Biochemist: The target is a thioesterase-like protein: MSPSSFEGYSDVVRPEWIDYNGHFNAGYYLVCFDEAIEPWMDFIGLGRTHRRDHKVTTFSAQNNVTYVREVHEGTNLSVSTQLLGFDRKRIHAMQVMWNVDERFVSATCEVMSLHVSEESRRVSEMHDEPYDRLGVVWEEHRMIDIPPQVGQVMSVPGWMDDKNEEEGLK

The starting nanobody, numbered sequentially along its chain, is: ELQLVESGGGLVQAGGSLTVSCAASGFTLRYYIMHWSRQAPGKERELVATIFTNGDTQYADTVKGRFTISRDNAKNTLYLQMNSLKPEDTAMYYCARLRLQTMAIDYWGQGTQVTVSG

Backbone model:
């Protein structure tokens, strides 16, 4: 049995997500990725009931969105989520947006989520139940290839090398 | 372990109705895009219906308006209601799970035979 990431989000590209140039608006990509967080949190034991009962929440501390290939109005989209790492305070995951109709990756979002106590308004440790659930999910997801967009640092190739070379000549 | 078990097939007269079902175990069905496919003798496997995780559905033109895919999340079971059956619908019916990472369709069950006579 081949391992699989979490796949619990689907949507359809809406007309209002398309800008006047006919392109999927970059901001709505992030809205879709954000909407996909709730079923993911439910899957890992941090759903609405757990958060309400224990007075906790989660925040996306950082998102790194990569746009790979355009999609059009009416496209069936799905967002998969692959656990990359976790501790009692943090959940590191890679979201991948798929064009299901044409079978390609449209965009990715690498996300760092923080576990937060609503009472203290500070980062807090997860209870055992969601933490143990993440351990179970990790045993499957650790067998999945890491998408190439994970850990990407933005740079202009050779930029600092060219700057250092100019300074060294002087 | 991960399983898909199809059932409910049988012999039906043309114009009749039949529901086939697919019990899933080892994974939560509602988190995946699910398909029904069929394969008639001597023909390639054909995708007939899809249900997305948000509940949206799609159908092959050959069955549109006659077949309905649905799921019962409490029972972790997928259904295909087939109405106005034709002899051309005679096939082995399989449920399957789409895997997004590879775009592969996973067929794990033995299928259930639907035979339409007359």
């Amino acid at each position: 049995m081949s391992p699989s990431s979490f796949e619990g989000y689907s949507d359809v590209v809406r007309p209002e997500w398309i800008d006047y140039n006919g392109h999927f608006n970059a901001g709505y990509y992030l809205v879709c990725f954000d909407e996909a967080i709730e079923p993911w949190m439910d899957f890992i034991g941090l759903g609405r009931t757990h958060r309400r009962d224990h007075k906790v929440t989660t925040f996306s501390a950082q998102n790194n969105v990569t746009y790979v290939r355009e999609v059009h109005e009416g496209t069936n989209l799905s967002v998969s989520t692959q656990l990359l790492g976790f501790d009692r305070k943090r959940i590191h995951a890679m979201q991948v947006m798929w064009n299901v109709d044409e079978r390609f990756v449209s965009a990715t979002c690498e996300v760092m989520s923080l576990h937060v106590s609503e009472e203290s308004r500070r980062v807090s440790e997860m209870h055992d139940e969601p933490y143990d659930r993440l351990g179970v999910v990790w045993e499957e997801h650790r067998m999945i290839d890491i998408p190439p967009q994970v850990g990407q640092v933005m740079s202009v190739p050779g930029w600092m090398d060219d700057k250092n070379e100019e300074e060294g000549l002087k | 372990e991960l399983q898909l078990v199809e059932s409910g097939g049988g012999l039906v007269q043309a114009g009749g109705s039949l529901t086939v079902s697919c019990a899933a175990s080892g994974f939560t069905l509602r988190y995946y895009i699910m398909h029904w496919s069929r394969q008639a003798p001597g023909k390639e496997r054909e995708l007939v219906a899809t249900i997305f995780t948000n509940g949206d559905t799609q159908y092959a033109d050959t069955v549109k308006g006659r077949f309905t895919i649905s799921r019962d999340n409490a029972k972790n079971t997928l259904y295909l209601q087939m109405n106005s059956l034709k002899p051309e619908d005679t096939a082995m019916y399989y449920c399957a799970r789409l895997r997004l990472q590879t775009m592969a369709i996973d067929y794990w069950g033995q299928g259930t035979q639907v035979t339409v006579s007359g």

Structural biologist: Every structure and change in binding here is predicted, not measured.

Biochemist: What do you expect Phe52Leu + Asn54Tyr + Arg99His to do to the nanobody's binding?

Structural biologist: Probably weaken it greatly, so the start remains the working design. In CDR2, Phe52 rests against target Asn76 and Val100, and Asn54 hydrogen-bonds to the backbone of target Ser10. In CDR3, Arg99 bonds to target Ser2. The variant has no reliable pose, so its new contacts are unknown.

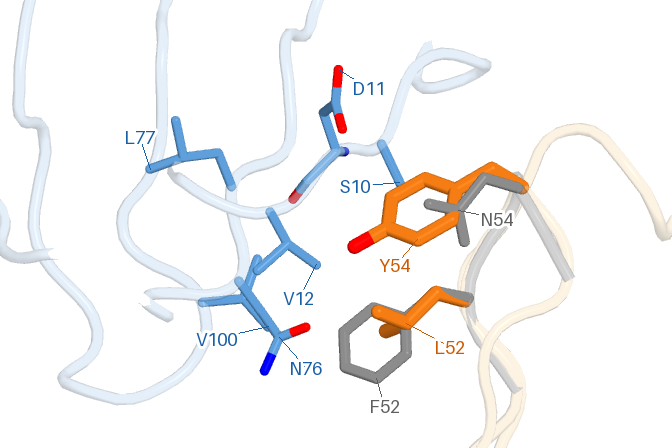
Asn54Tyr + Phe52Leu overlaid on the earlier pose, with old side chains gray, new ones orange, and target residues including Ser10, Asn76 and Val100 blue. Here and below, any dashes link polar atoms that lie close in one sampled model; only those that persist from model to model count as bonds in the text.

Biochemist: Would Tyr31Glu + Gln58Ser + Leu100Asn give a stronger or weaker binder?

Structural biologist: Much weaker, by prediction. Tyr31 in CDR1 nestles against target Phe6, Gly8 and Phe43 and hydrogen-bonds to target Asp42, which glutamate might repel. Leu100 in CDR3 lies against target Glu7, Ser78 and Trp98, so hydrophobic packing may suffer in both loops.

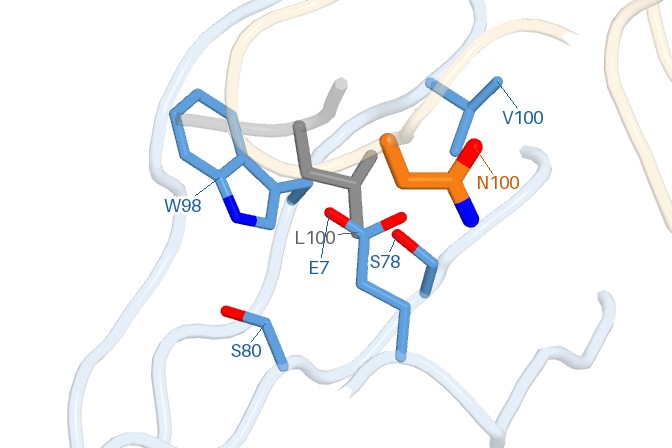
Leu100Asn beside target Glu7, Ser78 and Trp98.

Biochemist: Does Thr53Ser + Asn54His + Leu98Arg improve binding?

Structural biologist: No, predicted binding falls sharply. Thr53 in CDR2 touches target Gly8 and, like its neighbour Asn54, hydrogen-bonds to target Ser10. Removing a methyl group and adding a ring next door may disturb that fit.

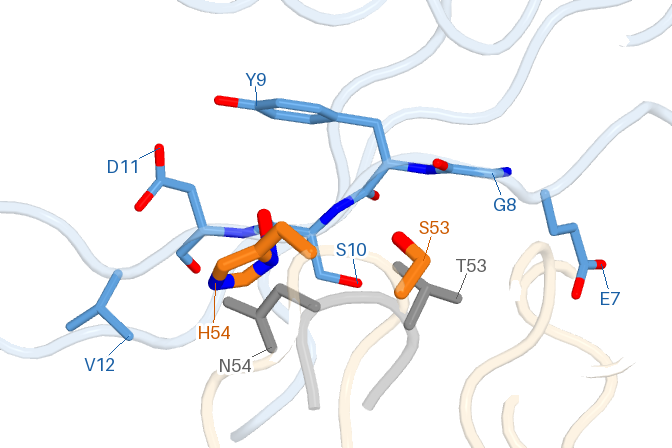
Thr53Ser + Asn54His near target Gly8, Tyr9 and Ser10.

Biochemist: What should Thr53Pro + Leu98Lys + Arg99Phe do?

Structural biologist: Weaken binding severely, the prediction says. Binder Thr53 uses its backbone as well as its hydroxyl to bond to target Ser10. Proline restricts the backbone and lacks an amide hydrogen, so it may distort this pairing, though the other swaps could contribute.

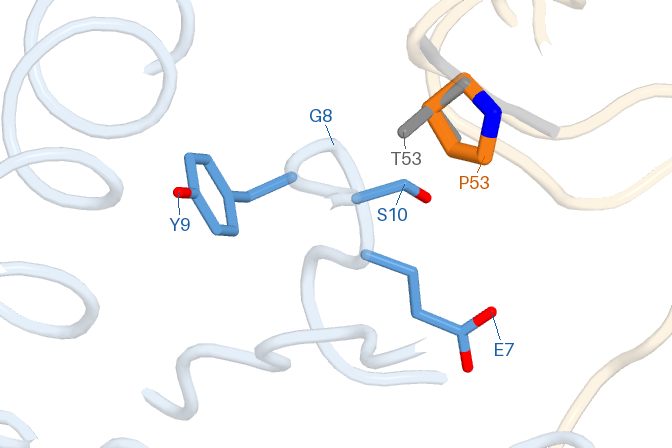
Thr53Pro overlaid on the earlier pose, beside target Gly8 and Ser10.

Biochemist: Stronger or weaker with Thr53Tyr + Arg97Ser + Leu98Val?

Structural biologist: Far weaker, as modelled. In CDR3, Arg97 only grazes target Ser4, and Leu98 grazes target Glu7 and Val100. Tyrosine may be too bulky for threonine's place, or the CDR3 swaps may reshape their loop.

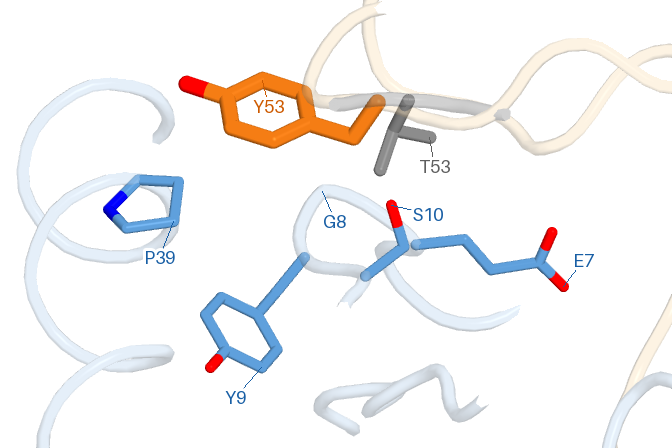
Thr53Tyr near target Gly8, Ser10 and Pro39.

Biochemist: Does Arg97Tyr + Leu98Lys + Gln101Tyr bind better?

Structural biologist: No, it is predicted to bind much worse. Binder Gln101 hydrogen-bonds to the backbone of target Ser5, which a rigid ring may not manage. The other replaced residues hardly meet the target, so contacts explain little about them.

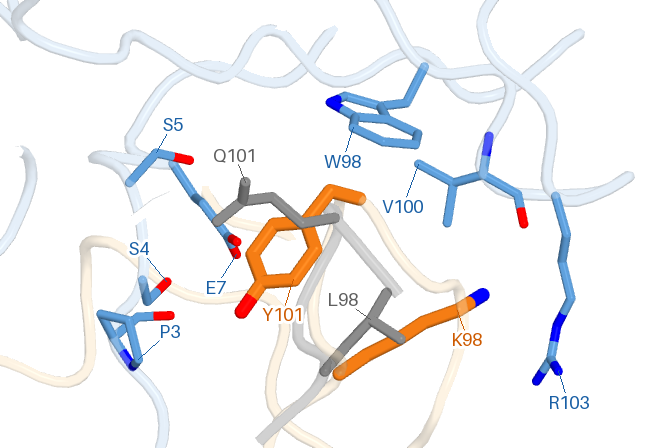
Gln101Tyr + Leu98Lys overlaid on the earlier pose, near target Ser5, Glu7 and Val100.

Biochemist: What do you expect from Gln58Ser + Arg99Leu + Leu100Asn?

Structural biologist: A large loss in predicted binding. Leucine cannot reproduce binder Arg99's side-chain hydrogen bonding, and asparagine probably suits target Trp98 less than binder Leu100 does. However, Leu100Asn again comes with Gln58Ser, so their effects are inseparable.

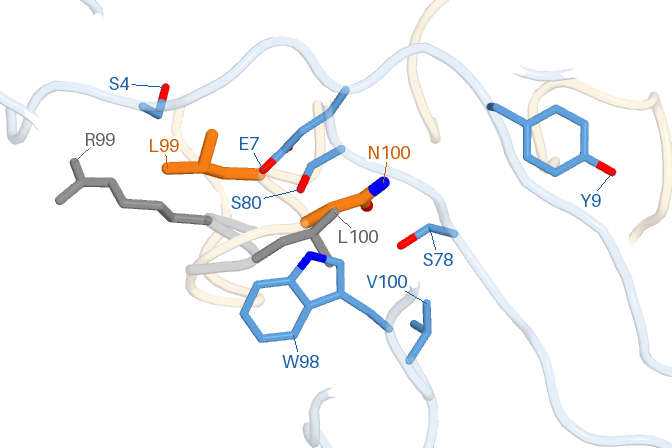
Leu100Asn + Arg99Leu near target Ser4, Glu7 and Trp98.

Biochemist: Would you call Thr53Val + Gln58Glu + Thr102Asn stronger or weaker?

Structural biologist: Stronger, by prediction, and it becomes the working design. Binder Val53 keeps threonine's branched shape without the hydroxyl, retains the backbone bond to target Ser10, and meets target Tyr9 as well as Gly8. Where binder Gln58 only brushes target Asn76, glutamate hydrogen-bonds to it, though near the like charge of target Asp101. Binder Asn102 just reaches target Trp98, whereas threonine has no steady contact. No swap earns the credit alone.

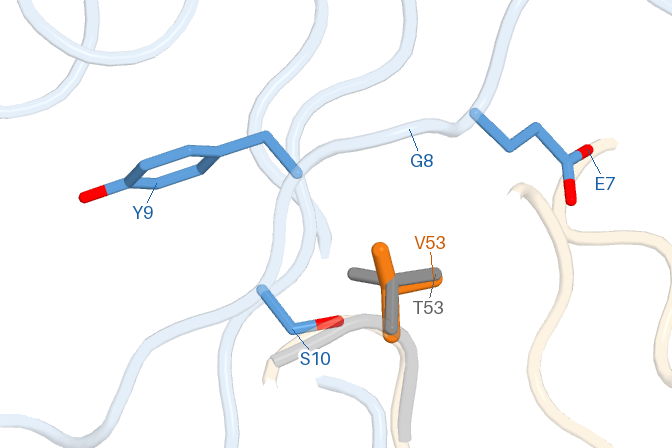
Thr53Val beside target Gly8, Tyr9 and Ser10.

Biochemist: Does adding Tyr31Ala + Tyr32Asn + Arg99Gly help?

Structural biologist: No, computed binding drops steeply. These swaps remove the binder's Tyr31 ring from target Phe6 and Phe43, and its Tyr32 ring from target Glu7. Small replacements probably cannot cover that surface, and glycine may loosen CDR3.

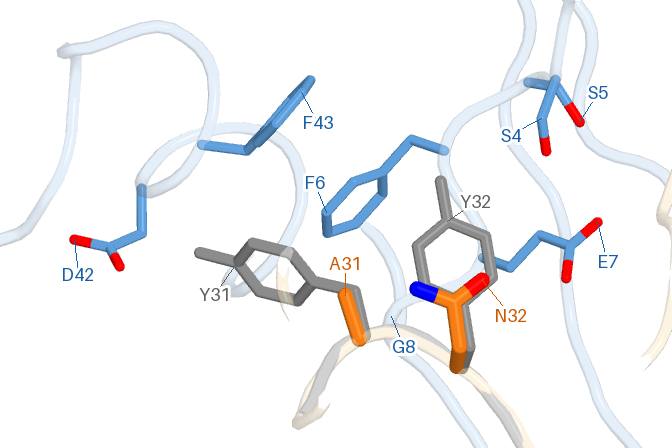
Tyr31Ala + Tyr32Asn overlaid on the earlier pose, near target Phe6, Glu7 and Phe43.

Biochemist: How would Asn54Thr + Glu58Thr + Arg99Lys affect binding?

Structural biologist: The expected result is far weaker binding. Threonine may be too short to replace binder Glu58's bond to target Asn76. The binder's Asn54 and Arg99 sit against target Ser10 and Ser2, respectively, so those contacts are also at risk.

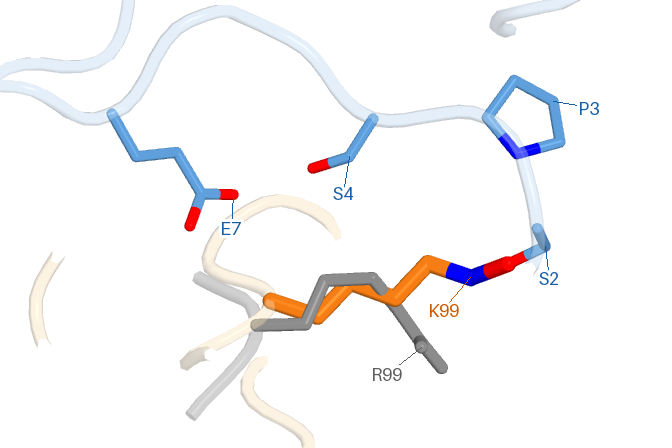
Arg99Lys near target Ser2, Pro3 and Ser4.

Biochemist: Is Asn54Thr + Gln101Phe + Met103Asp stronger or weaker?

Structural biologist: Much weaker in the prediction. Met103 in CDR3 leans on target Trp98 and Arg103. Aspartate could in principle pair with that arginine, but is probably a poor substitute for a long, nonpolar chain beside tryptophan. The accompanying swaps may matter too.

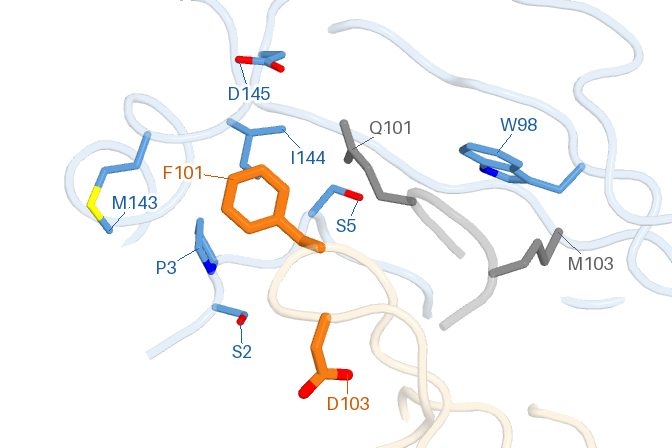
Gln101Phe + Met103Asp overlaid on the earlier pose, near target Ser5, Trp98 and Ile144.

Biochemist: Does Tyr31His + Leu100Trp + Met103Trp tighten binding?

Structural biologist: No, modelled binding is far worse. The binder's Leu100 and Met103 both contact target Trp98, and two large rings may crowd it. Histidine also offers target Phe6 and Phe43 a smaller, more polar ring than tyrosine.

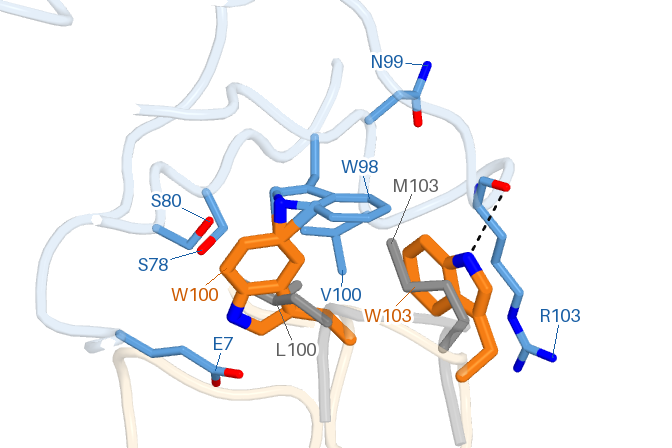
Leu100Trp + Met103Trp near target Ser78, Trp98 and Arg103.

Biochemist: What would you expect of Ile33Thr + Phe52Tyr + Val53Ser?

Structural biologist: I would expect much weaker binding. The binder's Ile33 and Phe52 touch target Val100, while its Val53 lies against target Gly8 and Tyr9. Each swap adds polarity to a packing contact, but without a dependable pose the cause is unclear.

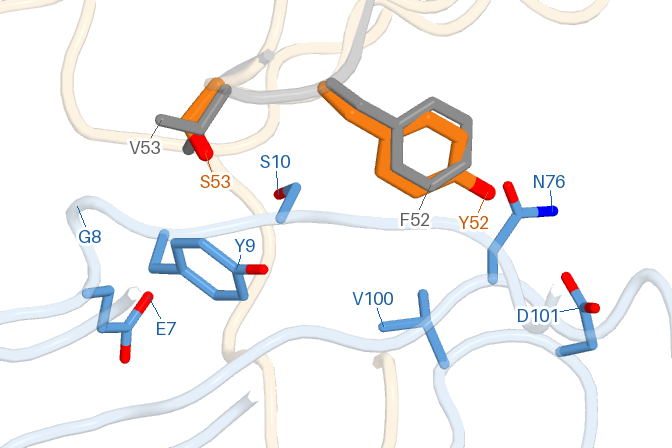
Val53Ser + Phe52Tyr overlaid on the earlier pose, near target Tyr9, Asn76 and Val100.

Biochemist: Would Tyr32Glu + Phe52Leu + Val53Ile be stronger or weaker?

Structural biologist: Far weaker, as computed. Replacing binder Tyr32 with glutamate may put a negative charge against target Glu7. CDR2 also loses the ring facing target Val100 and gains bulk beside target Gly8.

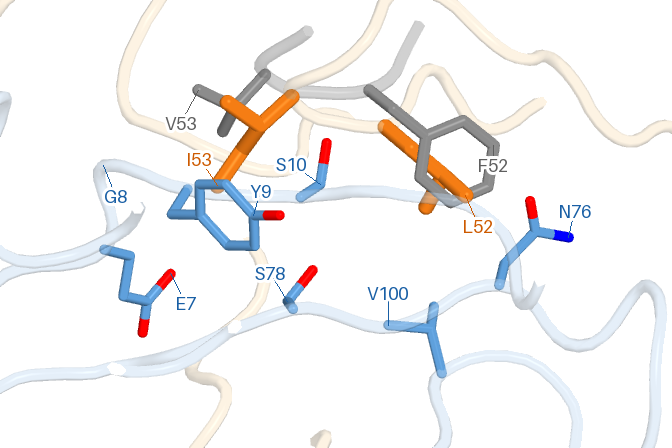
Val53Ile + Phe52Leu near target Gly8, Asn76 and Val100.

Biochemist: Is binding any better with Phe52Trp + Arg99His + Met103Leu?

Structural biologist: No, it is predicted to be much worse. Tryptophan may overfill the space by target Asn76 and Val100, and branched leucine may fit target Trp98 less well than flexible methionine. Histidine may also fall short of target Ser2.

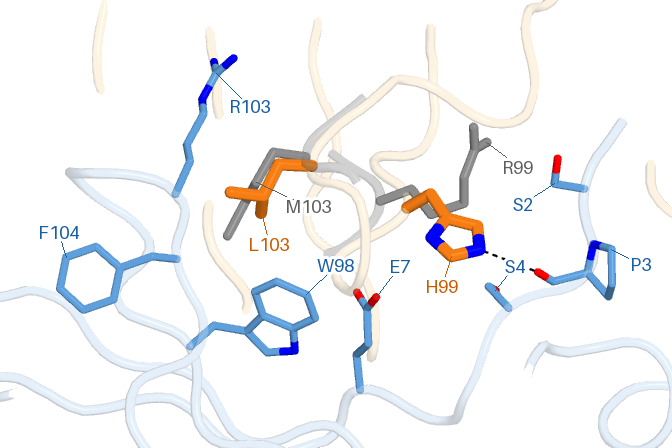
Met103Leu + Arg99His near target Ser2, Trp98 and Arg103.

Biochemist: What should Ile33Thr + Asp56Asn + Arg99Asn do to binding?

Structural biologist: Strengthen it, by prediction, making this the working design. In CDR1, Thr33 trades isoleucine's contact with target Val100 for backbone and side-chain hydrogen bonds to target Glu7. Binder Asn56 skims target Val12 as aspartate does, and binder Asn99 meets target Ser2 more lightly than arginine. Elsewhere, binder Asn54 gains bonds to target Ser10, and binder Val53 reaches target Glu7, while binder Leu100 loses its backbone bond to that glutamate. The new polar contacts plausibly outweigh the losses.

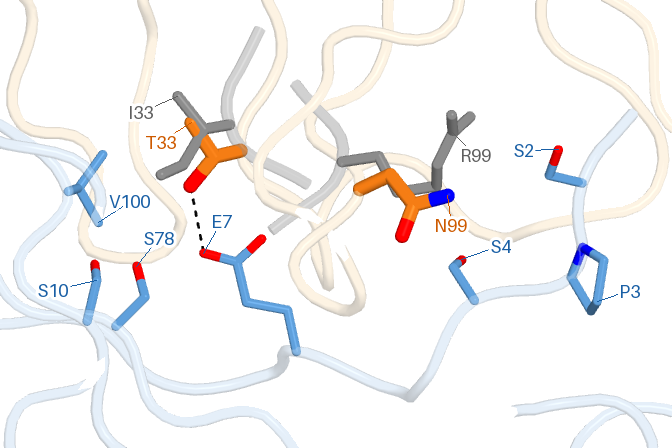
Arg99Asn + Ile33Thr near target Ser2, Glu7 and Val100.

Biochemist: Stronger or weaker with Leu29Ile + Phe52Tyr + Ile105Pro?

Structural biologist: Stronger, as modelled, so these swaps are kept. Binder Tyr52 rests against target Asn76 and Val100 just as phenylalanine does, and binder positions 29 and 105 make no lasting contact before or after. Their own contacts therefore do not explain the gain. A change in loop shape might, since binder Asn99 now settles against target Ser4 and binder Gln101 regains its bond to the backbone of target Ser5.

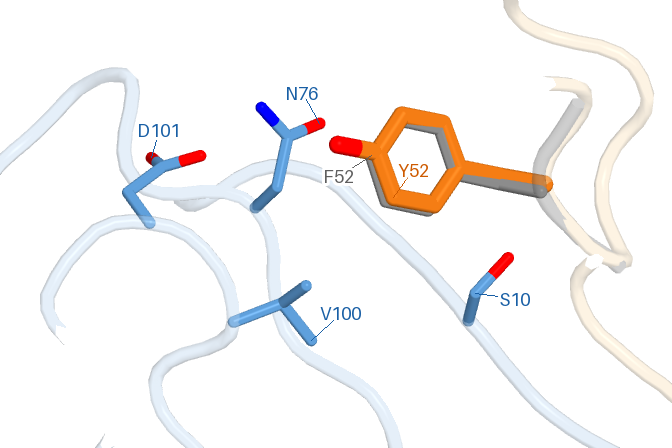
Phe52Tyr beside target Asn76, Val100 and Asp101.

Biochemist: Which design is best overall?

Structural biologist: That one, predicted to bind far better than the start. It carries Leu29Ile + Ile33Thr + Phe52Tyr + Thr53Val + Asp56Asn + Gln58Glu + Arg99Asn + Thr102Asn + Ile105Pro.

Its sequence is: ELQLVESGGGLVQAGGSLTVSCAASGFTIRYYTMHWSRQAPGKERELVATIYVNGNTEYADTVKGRFTISRDNAKNTLYLQMNSLKPEDTAMYYCARLNLQNMAPDYWGQGTQVTVSG

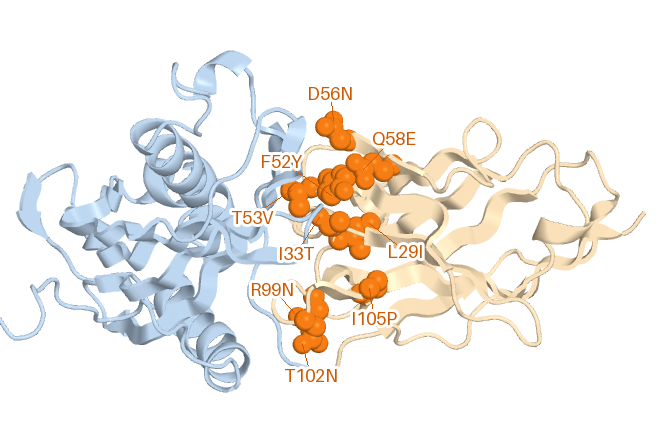
The final complex, with the target pale blue, the binder pale orange, and side chains that differ from the start as orange spheres.

Biochemist: What does this target want from a binder?

Structural biologist: The predictions favor hydrogen bonds along the target's Ser2 to Ser10 stretch, flanked by hydrophobic packing. In CDR1, that means tyrosines at 31 and 32 against target Phe6, and threonine at 33 for target Glu7. In CDR2, they favor phenylalanine or tyrosine at 52, a small branched residue such as valine at 53, asparagine at 54 for target Ser10, and glutamate at 58 for target Asn76. In CDR3, Leu100 and Met103 cover target Trp98, while the binder's Gln101 bonds to target Ser5.

They disfavor variants that strip the CDR1 tyrosines, shrink or enlarge binder position 53, replace binder Asn54, or put short polar residues or tryptophan at binder positions 100 and 103. These are inferences, because every swap comes in a group. Ile33Thr and Phe52Tyr, for instance, appear in both a poor variant and the best design, which points to their companion Val53Ser as the swap to avoid.